Q: The target is a tail assembly chaperone from Microbacterium.

Target sequence: MIDIDAGIAKARARAEKRETVVQPVIFNDAQIGVKMTAMSDDDWRAYTLLHPPREAVRLDLNAATNLDSAVREYQGVVLVDGDESDDLLATNADGETVYRWPEVYDTLSRQDRENLAFALWMIHDSWYQEALKTAGKARTGSPQS

Starting antibody Fv, with heavy (HC) and light (LC) chains each numbered sequentially: VH: EVQLVQSGAEVKKPGASVKVSCKASGYTFTSYLIYWVRQAPGQGLEWIGEIFVDSGIKNFNEKFKSRATLTVDTSTSTAYLELSSLRSEDTAVYYCAREAQDIYWGQGTLVTVSS VL: DIQMTQSPSSLSASVGDRVTITCKASQNVNFMLAWFQQKPGKAPKGLIRSARFLQSGVPSRFSGSGSGTDFTLTISSLQPEDFATYYCQQLRSTPLTFGQGTKVEIK

A: All structures and binding changes here come from a computational model, not from measurement.

Q: What does asparagine in place of HC Ala100, in CDR-H3, do?

A: Predicted binding is essentially unchanged, so the starting sequence remains the working design. Alanine grazes target Asn62, whereas asparagine rests against target Leu61. The pose shifts and the HC Gln101 backbone gains a hydrogen bond to target Asn62, without clear benefit.

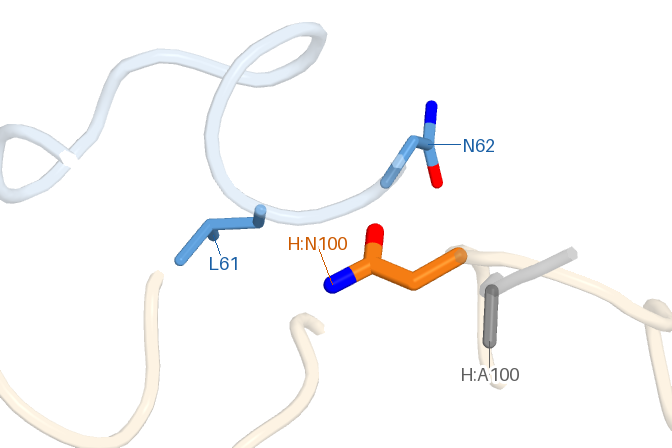
Asparagine (orange) in place of HC Ala100 (gray), with target Leu61 and Asn62 (blue). Only one of the repeated predictions is pictured each time, with dashes for its possible hydrogen bonds; some don't hold up in repeat predictions, and the text doesn't count them.

Q: And tyrosine in place of LC Arg92, in CDR-L3?

A: Predicted binding is improved, and this becomes the working design. Arginine forms a salt bridge with target Glu114 but lies near the likewise positive target Arg110. Tyrosine packs against Glu114 and hydrogen-bonds to it, probably keeping a useful partner without the repulsion. LC Phe53 also gains contact with target Asp125.

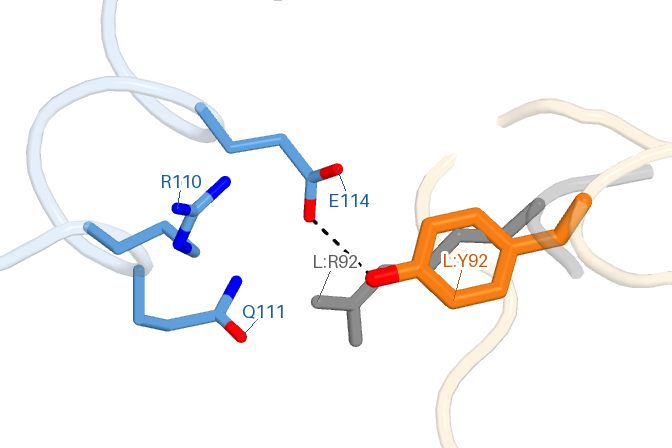
Tyrosine in place of LC Arg92, with target Arg110, Gln111 and Glu114.

Q: What about serine in place of HC Phe52, in CDR-H2?

A: That brings a large predicted loss, so phenylalanine stays. Its ring lies against target Ala56 and Leu61, a nonpolar patch that a small, polar serine probably cannot cover. The variant cannot be placed reliably on the target.

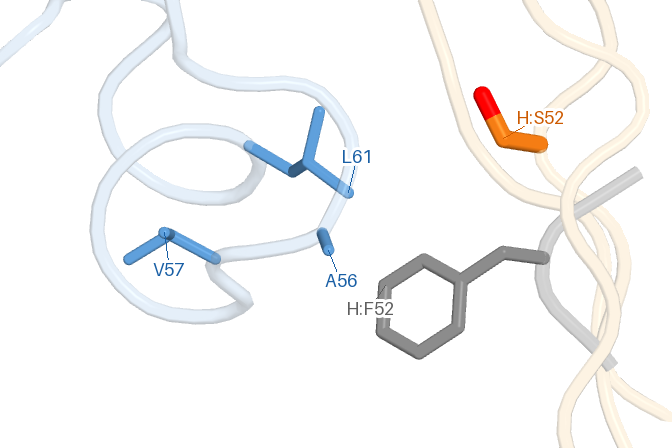
Serine in place of HC Phe52, with target Ala56, Val57 and Leu61.

Q: How does tyrosine in place of LC Met32, in CDR-L1, fare?

A: It is expected to reduce affinity and is dropped. Methionine fits against target Arg58, Phe118 and Trp121, while tyrosine meets target Leu59 instead. LC Asn30 and Phe31 also lose their packing against target Phe118 and Met122, respectively. A flexible chain may suit this spot better than a rigid ring.

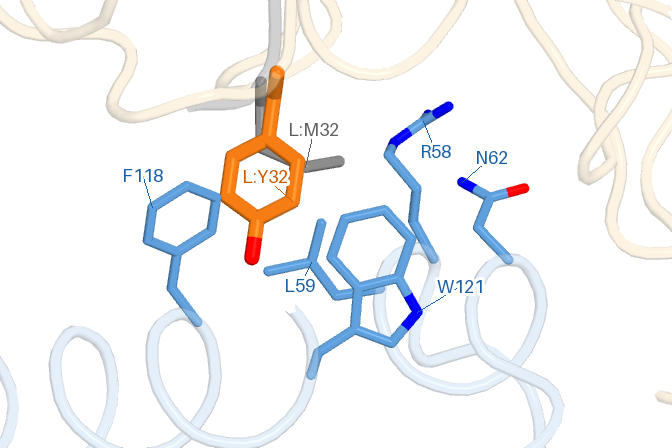
Tyrosine in place of LC Met32, with target Arg58, Leu59, Asn62, Phe118 and Trp121.

Q: Suppose a design has alanine in place of LC Asn30, methionine in place of LC Phe31 and leucine in place of LC Tyr92?

A: Predicted binding is sharply reduced, and none is kept. In the working design, these CDR-L1 and CDR-L3 residues meet target Phe118, Met122 and Glu114, respectively. Losing aromatic surface and tyrosine's hydrogen bond may matter, but the new contacts are uncertain and no single swap can be blamed.

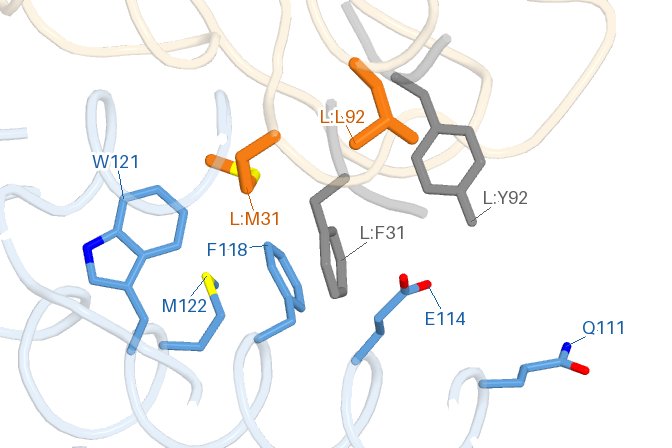
Methionine in place of LC Phe31 and leucine in place of LC Tyr92, with target Gln111, Glu114, Phe118, Trp121 and Met122.

Q: What happens with threonine in place of HC Leu33, in CDR-H1?

A: There is a predicted loss, so leucine remains. It only brushes target Arg58 and Leu61, and threonine's position is unresolved, so the contacts do not explain the result.

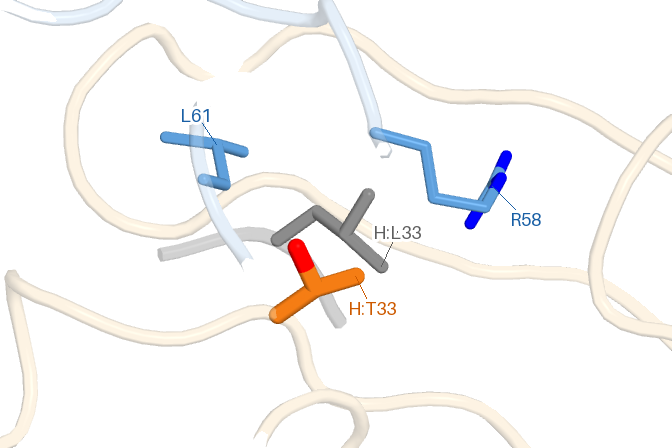
Threonine in place of HC Leu33, with target Arg58 and Leu61.

Q: How about serine in place of LC Phe53, alanine in place of LC Tyr92 and aspartate in place of LC Thr94?

A: Together they are expected to reduce affinity, and the working design stands. LC Phe53, in CDR-L2, lies across target Met122, Asp125, Ser126 and Gln129. In CDR-L3, Tyr92 engages target Glu114 and Thr94 skims target Arg58. Removing the rings plausibly costs packing, though the variant has no dependable pose and the effects cannot be separated.

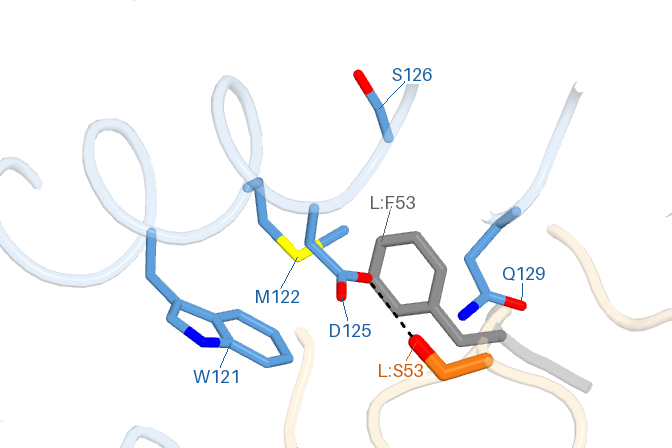
Serine in place of LC Phe53, with target Trp121, Met122, Asp125, Ser126 and Gln129.

Q: And glutamine in place of HC Glu99, in CDR-H3?

A: Predicted binding is greatly reduced, so glutamate is retained. It packs and forms a salt bridge with target Arg58, and hydrogen-bonds to target Asn62. Glutamine is similar in size but neutral, which suggests that the charge matters, although its own contacts are unclear.

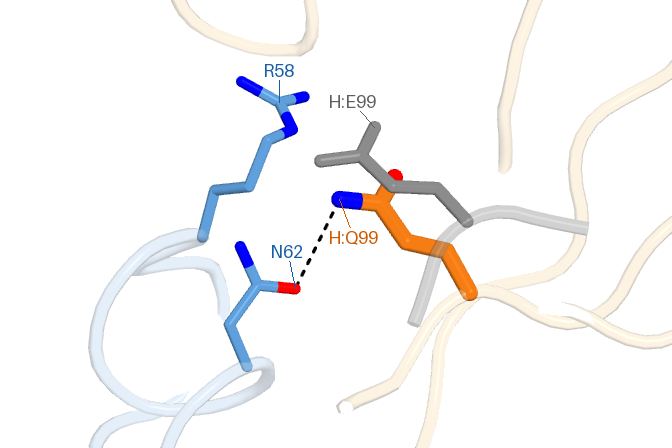
Glutamine in place of HC Glu99, with target Arg58 and Asn62.

Q: What comes of serine in place of LC Leu54, in CDR-L2?

A: Predicted binding is about the same, and the swap is not carried forward. Leucine hydrogen-bonds through its backbone to target Gln129, which serine only just reaches. The leucine side chain seems to contribute little.

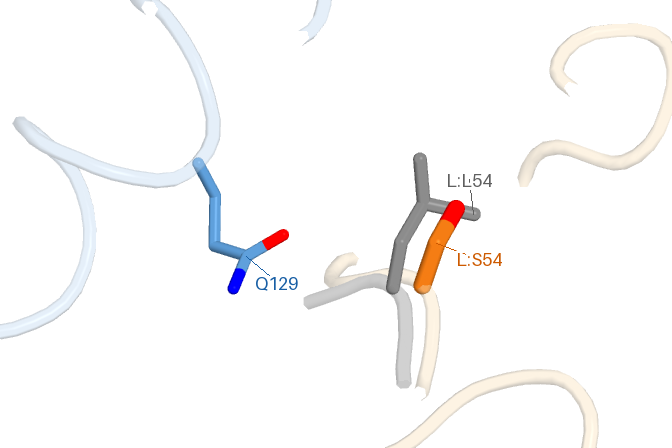
Serine in place of LC Leu54, with target Gln129.

Q: What about serine in place of HC Glu50, tyrosine in place of HC Ile57 and lysine in place of LC Asn28?

A: The predicted loss is large, and all are discarded. In CDR-H2, Glu50 forms a salt bridge with target Arg58 and Ile57 sits against target Ala56. LC Asn28, in CDR-L1, has no steady target contact. Losing the salt bridge is a plausible cause, but that swap is not isolated and the new arrangement is uncertain.

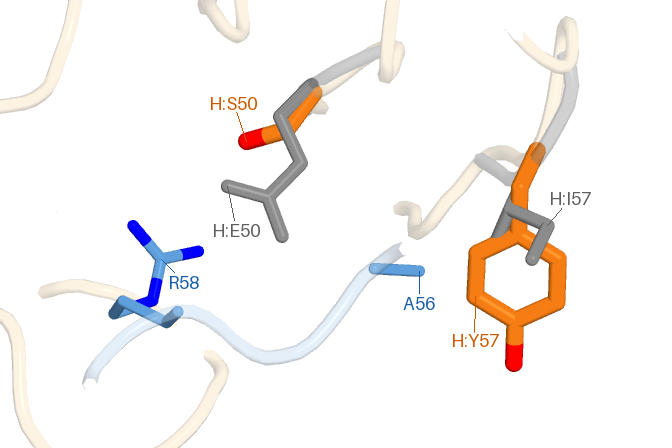
Tyrosine in place of HC Ile57 and serine in place of HC Glu50, overlaid on the working design's pose, with target Ala56 and Arg58.

Q: How does serine in place of HC Asp54, in CDR-H2, do?

A: It is expected to enhance affinity and joins the working design. Aspartate puts a negative charge near target Glu55, whereas serine hydrogen-bonds to that residue, probably turning repulsion into attraction. HC Ser55 loses its packing against Glu55, but HC Ala100 settles against target Asn62, and HC Gln101 gains hydrogen bonds to target Asn62 and the target Leu61 backbone.

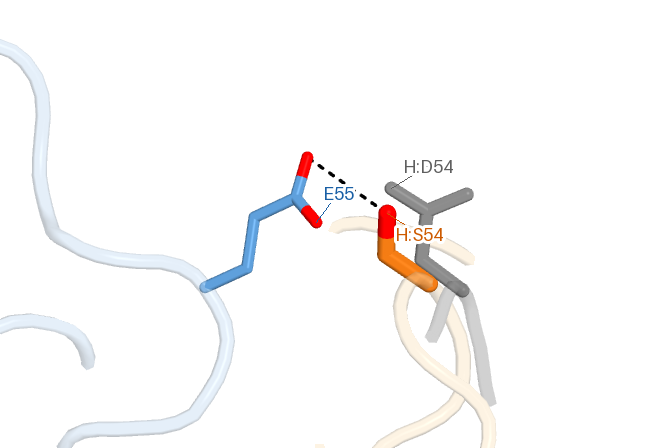
Serine in place of HC Asp54, with target Glu55.

Q: And glutamate in place of HC Phe52?

A: Predicted binding is severely reduced, so phenylalanine stays. Glutamate's contacts cannot be assigned with confidence. Since neutral serine also fares badly here, the likeliest shared cause is losing the ring against target Ala56 and Leu61.

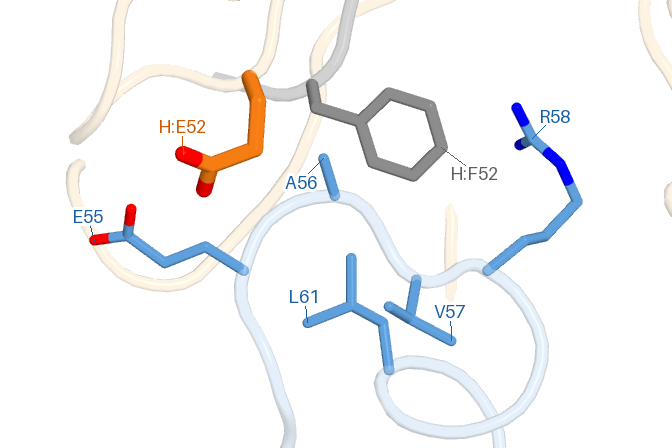
Glutamate in place of HC Phe52, with target Glu55, Ala56, Val57, Arg58 and Leu61.

Q: What if a design has alanine in place of HC Ser55, threonine in place of HC Ile57 and glycine in place of HC Ala100?

A: That gives a predicted gain, and all three enter the working design. In CDR-H2, alanine packs against target Glu55 and Ala56, which serine only grazes, while threonine has less contact with Ala56 than isoleucine does. In CDR-H3, glycine gives up most of the packing against target Leu61 and Asn62.

Elsewhere, LC Met32 gains contact with target Asn62 as HC Gln101 loses it, and LC Asn30 loses a hydrogen bond to target Asn115. These mixed changes do not clearly explain the gain or single out any swap.

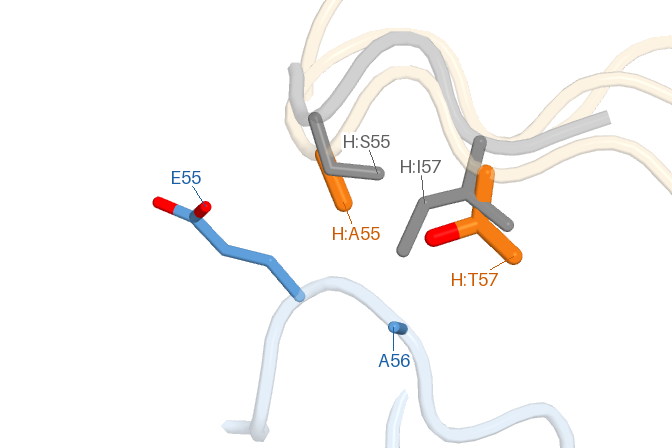
Alanine in place of HC Ser55 and threonine in place of HC Ile57, with target Glu55 and Ala56.

Q: How about tyrosine in place of HC Ser54, glutamate in place of LC Arg49 and glycine in place of LC Phe53?

A: A large predicted loss follows, and none is adopted. HC Ser54 hydrogen-bonds to target Glu55, framework residue LC Arg49 forms a salt bridge with target Asp125, and LC Phe53 covers the helix around Asp125. Tyrosine might crowd its site, glutamate could repel Asp125, and glycine has no side chain to pack. With the swaps combined and no trustworthy pose, each explanation is tentative.

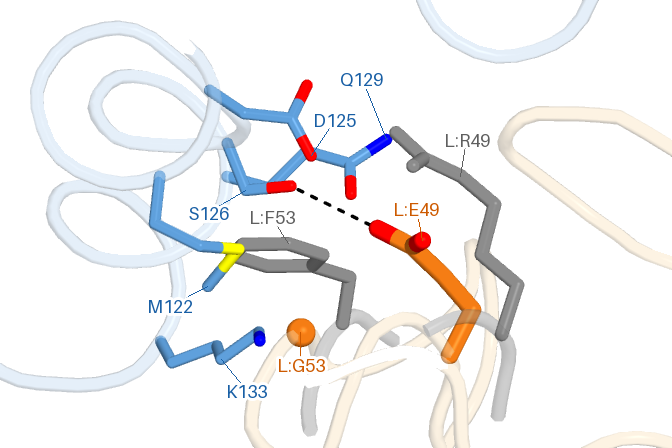
Glycine in place of LC Phe53 and glutamate in place of LC Arg49, with target Met122, Asp125, Ser126, Gln129 and Lys133.

Q: Which design is best overall?

A: The one with tyrosine in place of LC Arg92, serine in place of HC Asp54, alanine in place of HC Ser55, threonine in place of HC Ile57 and glycine in place of HC Ala100. Its predicted binding is greatly improved over the start, and its interface is modelled with confidence.

Its sequence: VH: EVQLVQSGAEVKKPGASVKVSCKASGYTFTSYLIYWVRQAPGQGLEWIGEIFVSAGTKNFNEKFKSRATLTVDTSTSTAYLELSSLRSEDTAVYYCAREGQDIYWGQGTLVTVSS VL: DIQMTQSPSSLSASVGDRVTITCKASQNVNFMLAWFQQKPGKAPKGLIRSARFLQSGVPSRFSGSGSGTDFTLTISSLQPEDFATYYCQQLYSTPLTFGQGTKVEIK

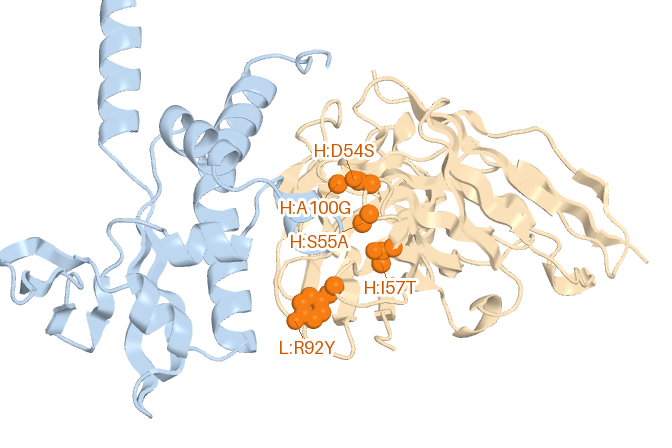
The whole final complex, with the target pale blue, the binder pale orange and side chains that differ from the start as orange spheres.

Q: What does this target want from a binder?

A: The predictions favor acidic side chains at HC 50 and 99 around target Arg58, with the clearest evidence for Glu99. They also favor phenylalanine at HC 52 over target Ala56 and Leu61, flexible methionine at LC 32 against target Phe118 and Trp121, and leucine over threonine at HC 33.

Where like charges would meet, the predictions prefer neutral hydrogen-bonding residues: serine at HC 54 for target Glu55, and tyrosine at LC 92 for target Glu114. Along the target helix bearing Met122 and Asp125, LC Phe31, Phe53 and Arg49 look worth keeping, though the evidence comes from combined swaps. Likewise, the small residues at HC 55, 57 and 100 are supported only as a set.

For predicted affinity, avoid neutralizing HC Glu99, trading interface rings for small or polar side chains, putting tyrosine at LC 32, or placing like charges beside target Glu55 and Arg110.